# Tuning a minibinder against an ArsR-family regulator

The target was a bacterial transcriptional regulator of the ArsR family: MTKKTESLSMDTLFELAEFFKFFGDTTRIRIIQILLDGEISVNEIAEKLQLEQSVVSHQLRILRTANLVKPRRVGRQIFYSQDDEHIGLIFRTGLSHILHKKEGV

The starting design was a 90-residue helical minibinder: SKREIQREIRDRMRQAAEILAGNPEKQGELLELGEEVMELPPDDPQKQAILAQEAANEAEALIKGNPDTEALKNELKDLFDELDEAIEAQ

Predicted complex (target, then binder):
């Protein structure tokens, strides 16, 4: 092991716990999955998930405030993408773990 | 002024929320958007413009298709355009 992580404050551990709670919702996970393929508009997400635009917009605002997604404005349109590469890595690692357990015999 | 425009948007959000009292979730979301518009980050015009447009689009989606809010929808569109111009001018 190269270097041991210095002791983490309880505040940092609390923030980490709150961060993972944002992944613990089926609708938000479905949105994150779509965002792995690139930038997309609210209207296209709503169409893919068969949800009202207002429901998707609300979830995207939650995810933006939590720093899981980032907006980009083009005129009056807002496009969303994962905030950085860590979001996709977390999603894929969790999925890989789940699928590995299902393959076990 | 930018602040006065923000207050007018919040007032219209409150009026729209009263019309949507039969839908508490949409009502609550409109009220939250009004407060978000009042709290736009003061030192970042680029972020203000993004968040203002996000709020405008979400507000339209919440009230679209309700005939009782059509006038408010049009007023909100005009106010958000004014806000966008005020943000650009600062």

The target's site had a helical part, carrying Q53, S54, S57, H58, R61 and R64, and a stretch of strands and loop, carrying P71, R73, R76, I78 and Y80. The binder faced this arginine-rich surface with helices 2, 3 and 4.

All structures and binding effects here were computed, not measured. Each mutant was built on the best design so far, called the baseline, and compared with it.

## 1. I50→P

The binder was changed by I50→P, and what followed was a large drop in predicted binding. In helix 3, I50 had rested against the target's P71, but the mutant could not be placed reliably on the target. Proline lacks the backbone NH that helices use for hydrogen bonding, so it may have distorted helix 3 as well as removing a nonpolar contact.

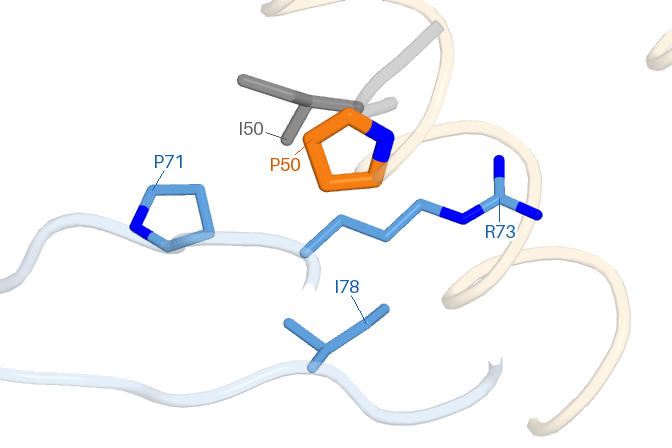
I50→P, with the old side chain in gray, the new one in orange, and target residues P71, R73 and I78 in blue. These views use one predicted model apiece and draw its polar contacts as dashes; the description keeps to bonds found in a majority of the models.

## 2. E36→Q, L51→F and E54→R

Swapped into the baseline, E36→Q, L51→F and E54→R severely impaired modelled binding. All had met the target's R64: E36 from helix 2 and E54 from helix 3 through salt bridges, and L51 through packing. E54 had also hydrogen-bonded to target Y80. No dependable binding arrangement emerged for the mutant. Removing acids and adding a positive charge beside R64 is a likely cause, though the bulkier phenylalanine may have contributed.

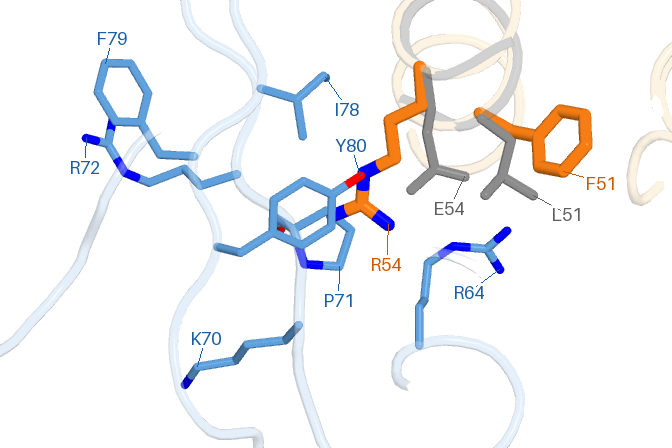
E54→R and L51→F, laid onto the earlier design's pose, with target residues including R64, P71, I78 and Y80.

## 3. N57→T

As I read the prediction, N57→T was a heavy loss for binding. From helix 3, N57 had hydrogen-bonded to the backbone of target R76; with threonine, the binder's placement became uncertain. Threonine is also polar, but it is shorter and branches close to the backbone, so it probably could not make the same bond.

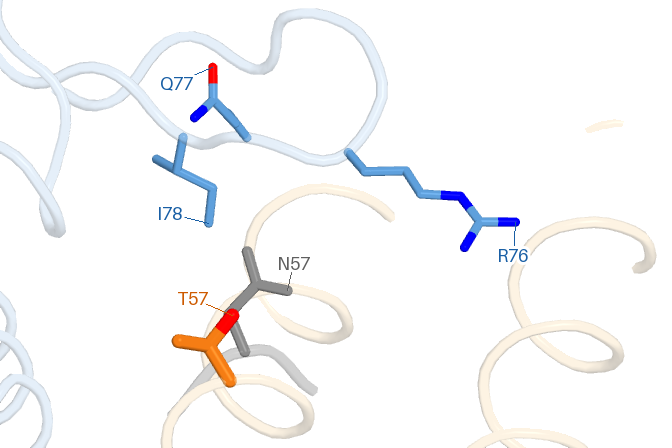
N57→T beside target residues R76, Q77 and I78.

## 4. E29→L

The binder with E29→L was predicted to outbind the baseline. Position 29, in helix 2, lay against target H58 both before and after. The glutamate had formed no salt bridge there, and leucine plausibly offered the histidine ring a better surface without the cost of shielding a charge from water. This mutant became the baseline.

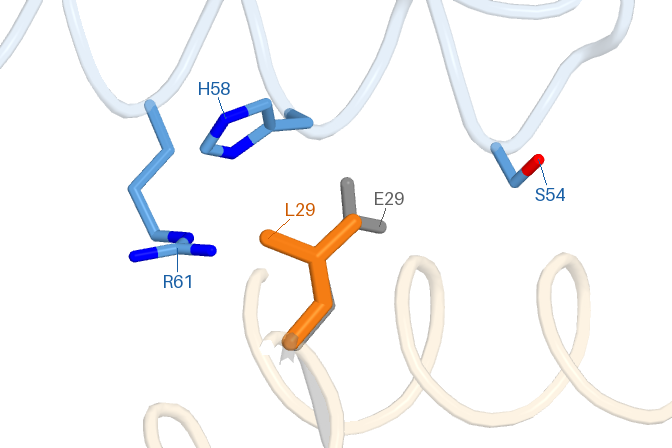
E29→L with target residues S54, H58 and R61.

## 5. L29→Y, E32→R and K64→Q

The next changes were L29→Y, E32→R and K64→Q, and computed binding fell sharply. Tyrosine still leaned on target H58. Nearby in helix 2, however, E32's salt bridge to target R61 gave way to an arginine close to that same positive charge. The binder's loop residue 64 also lost its hydrogen bond to target Q53. Repulsion is an obvious suspect, but these mutations were not tested separately.

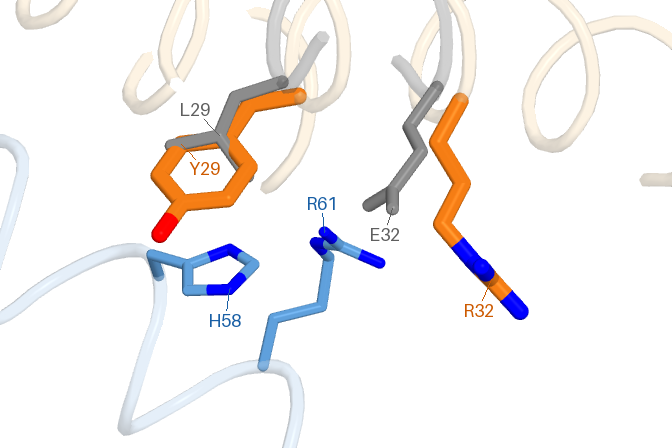
L29→Y and E32→R with target residues H58 and R61.

## 6. Q15→R, N23→D and K77→Q

Introduced together, Q15→R, N23→D and K77→Q boosted predicted binding. Binder positions 15, in helix 1, and 23, in a loop, had no persistent contact with the target in either form. In helix 4, K77 had only grazed target R76, and glutamine did not keep that touch. Removing a positive charge near an arginine may have helped, but the contacts do not settle the cause. All three mutations were carried forward into the baseline.

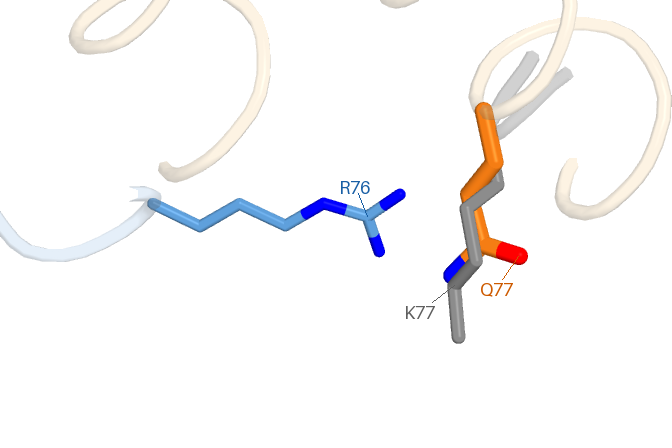
K77→Q near target residue R76.

## 7. K2→M, D23→N and P45→A

To my eye, K2→M, D23→N and P45→A amounted to a non-event for modelled binding, and the baseline stayed. None of these positions, in helix 1, a loop and helix 3, engaged the target. Binder K26 gained a salt bridge to target E52 with no net benefit. Since this mutant restored N23, it hinted that D23 was not essential to the previous gain.

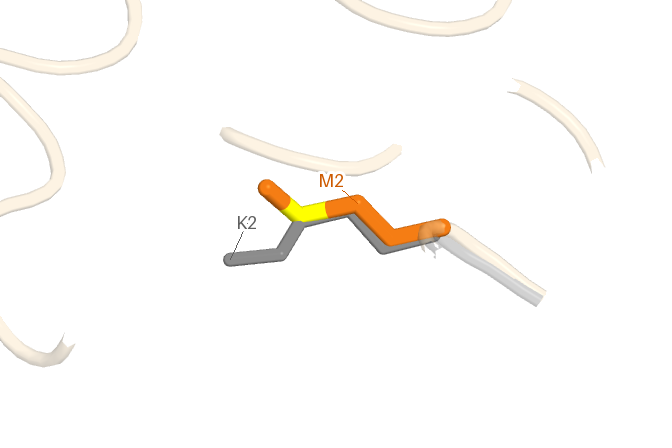
K2→M, with no target residue close enough to draw.

## 8. R3→E

The binder with R3→E matched the baseline in predicted binding. Neither side chain at this helix 1 position held a contact with the target. Making the binder more negative might seem useful against so many arginines, but away from the interface it apparently did little.

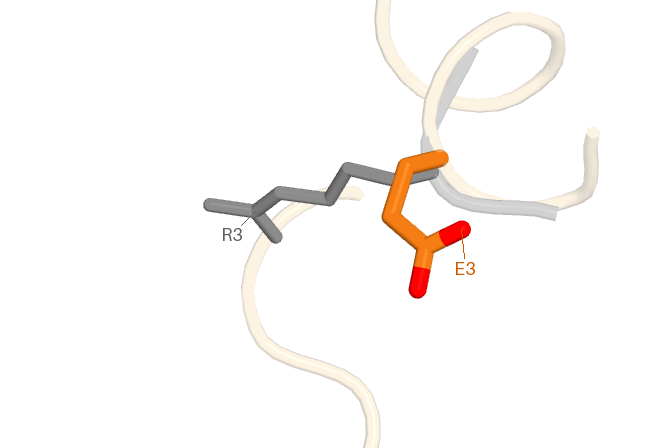
R3→E, with no target residue within drawing range.

## 9. D11→E, I63→L and E88→A

The baseline was altered by D11→E, I63→L and E88→A, with no net effect on computed binding. These residues sat in helices 1, 3 and 4, respectively, and lacked lasting target contacts before and after. I63 lay between interface residues L62 and K64, a reminder that sequence neighbours can point in different directions.

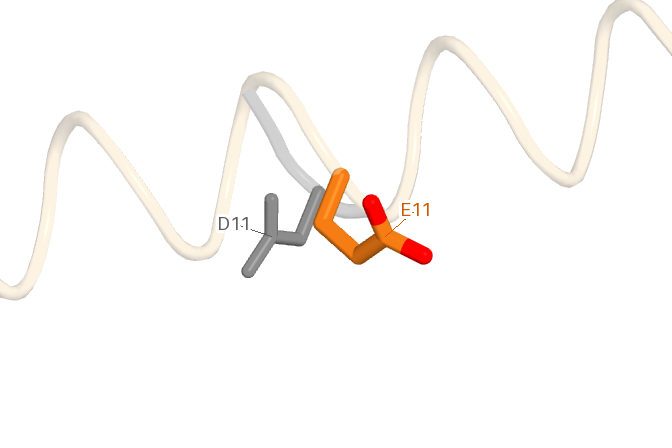
D11→E, with no target residue near enough to show.

## 10. I50→W, E54→D and D81→Y

Placed in the baseline, I50→W, E54→D and D81→Y greatly weakened predicted binding. The original residues had supplied packing on target P71, bonds to target R64 and Y80, and a salt bridge from helix 4 to target R76, respectively. The mutant had no trustworthy docked structure. Tryptophan may have been too large, aspartate too short, or the lost charge at 81 too costly.

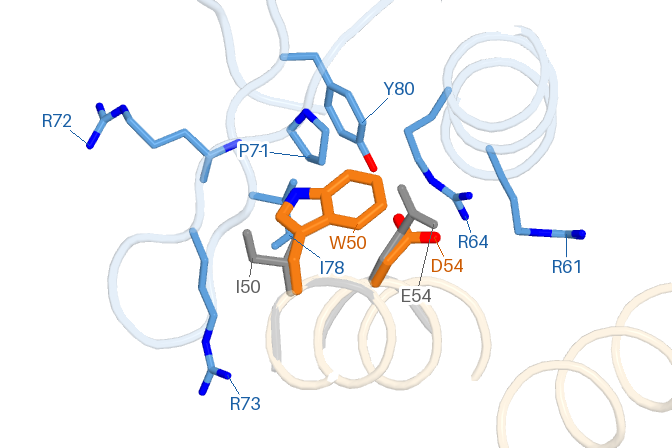
I50→W and E54→D, laid onto the earlier design's pose, with target residues including R64, P71, R73 and Y80.

## 11. E54→Q

On my reading, E54→Q was a loss for modelled binding. Glutamine kept the hydrogen bond to target Y80 and packed against target R64 and I78, but the salt bridge to R64 became a hydrogen bond. Because glutamine is nearly the same shape as glutamate, this single mutation suggested that the negative charge itself mattered.

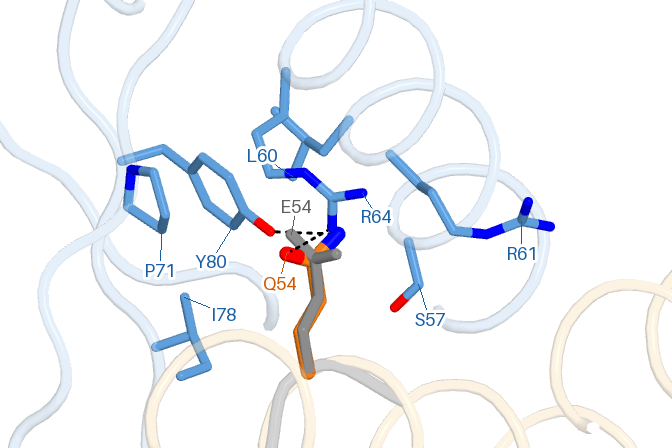
E54→Q among target residues including R61, R64, I78 and Y80.

## 12. L20→M

The mutant carrying L20→M was expected to bind about as well as the baseline. One nonpolar side chain replaced another in helix 1, and neither made regular contact with the target.

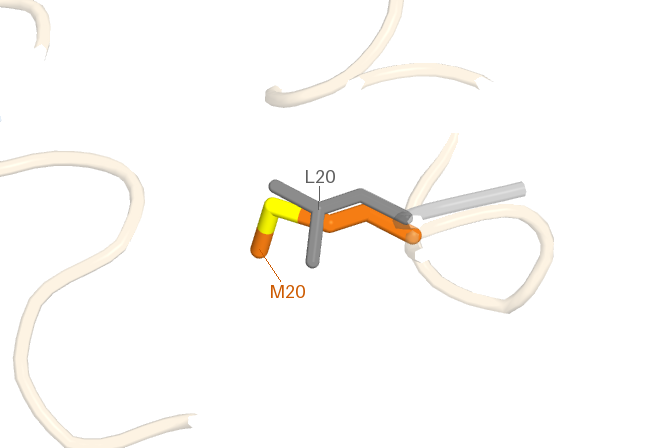
L20→M, with no target residue close enough to appear.

## 13. E88→A

The binder received E88→A alone, and predicted binding was essentially unchanged. Unlike its helix 4 neighbours D81 and D84, E88 had no stable partner on the target, and alanine found none either. An acid's value seemed to depend on whether it reached an arginine.

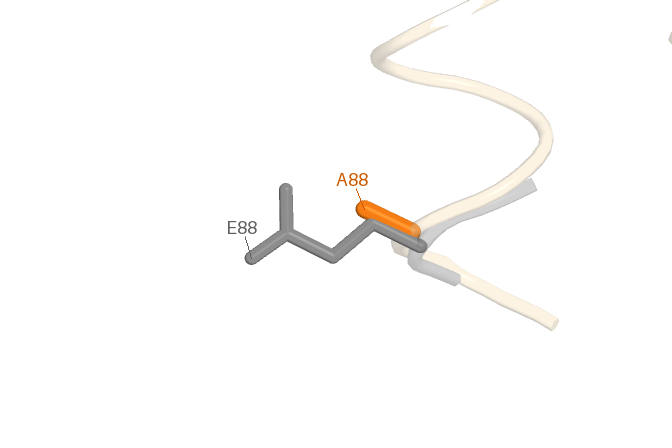
E88→A, with no target residue in drawing range.

## 14. A16→L, I63→L and E88→A

Added to the baseline, A16→L, I63→L and E88→A did not appreciably alter computed binding. The last two had already appeared in neutral mutants. The new mutation added bulk to helix 1, but none of the three positions gained a hold on the target.

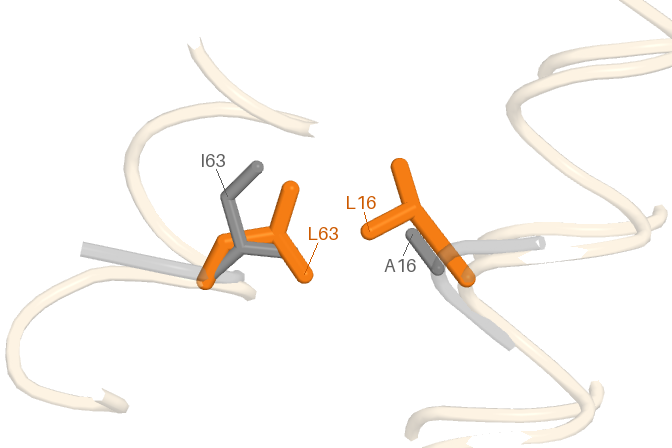
A16→L and I63→L, with no target residue near enough to draw.

## 15. A16→L, L20→M and I63→L

I would call A16→L, L20→M and I63→L a wash for predicted binding. These nonpolar swaps again stayed out of the interface, and regrouping them revealed no hidden benefit. None was kept.

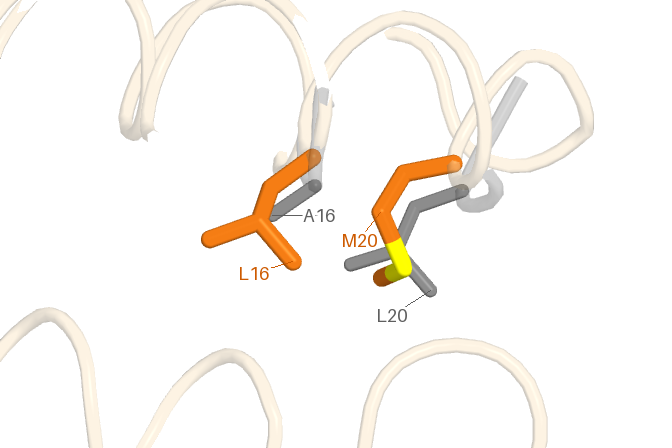
A16→L and L20→M, with no target residue close enough to show.

## 16. I50→E

The binder with I50→E underperformed the baseline in modelled binding. Where isoleucine had sat against target P71, glutamate only brushed P71, R73 and I78, and it formed no salt bridge with that arginine. This spot seemed to favor nonpolar packing, even with a positive charge nearby.

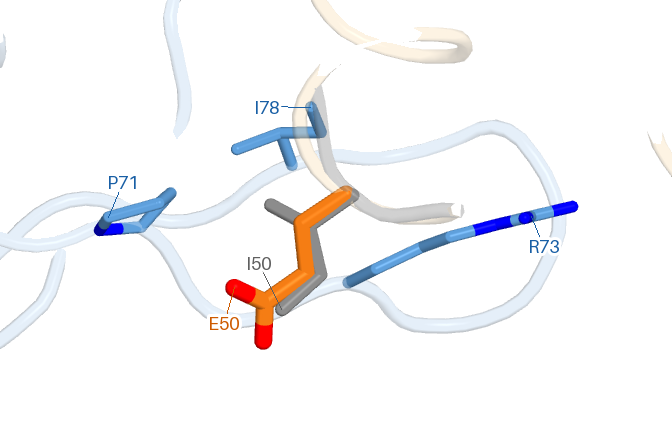
I50→E with target residues P71, R73 and I78.

## 17. Q53→E, D81→E and D84→E

The binder was changed by Q53→E, D81→E and D84→E, and a steep decline in predicted binding followed. Locally, little looked amiss. In helix 3, E53 still packed against target R73, R76 and I78, and its hydrogen bond to R73 became a salt bridge. In helix 4, E81 and E84 kept the salt bridges to target R76 and R73.

Elsewhere, though, binder A49 lost its backbone hydrogen bond to R73, and binder N57 lost its bond to the backbone of R76. The longer acids or the added charge may have shifted these target residues out of position, although no single mutation could be blamed.

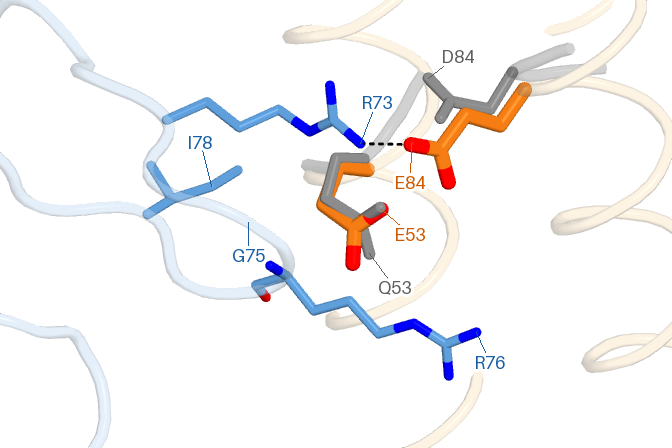
Q53→E and D84→E with target residues R73, G75, R76 and I78.

## The final design and what the target wants

The best design was mutant 6, which carried Q15→R, N23→D, E29→L and K77→Q. It had a confidently modelled interface and was predicted to bind far better than the start.

Its sequence was: SKREIQREIRDRMRRAAEILAGDPEKQGLLLELGEEVMELPPDDPQKQAILAQEAANEAEALIKGNPDTEALKNELQDLFDELDEAIEAQ

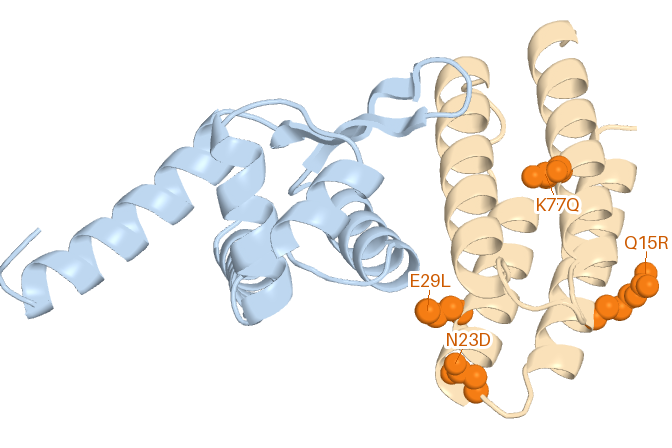
The final complex, with the target in pale blue, the binder in pale orange, and side chains that differ from the start as orange spheres.

The predictions favored acids placed directly opposite the target's arginines: binder E32, E36 and E58 at R61, E54 at R64, D81 at R76, and D84 at R73. The evidence was clearest for E54, which also bonded to target Y80 and which even glutamine could not fully replace.

Alongside those charges, they favored aliphatic side chains against the target's rings, with binder L29 on H58 and I50 on P71. Glutamate did worse at both positions. Binder L33, L51, A61 and L62 added packing along the helical part of the site, though none was tested alone.

They also favored precise hydrogen bonds around the target's strands and loop: binder N57 to the backbone of R76, and binder Q53 and the A49 backbone to R73.

The predictions argued against proline at binder position 50 and threonine at 57. Less directly, combined mutants warned against positive charges facing target R61 or R64, bulky aromatics at the interface, and resizing acids that already reached their partners. Mutations away from the interface mostly made no difference, and an extra salt bridge was no guarantee of better predicted binding.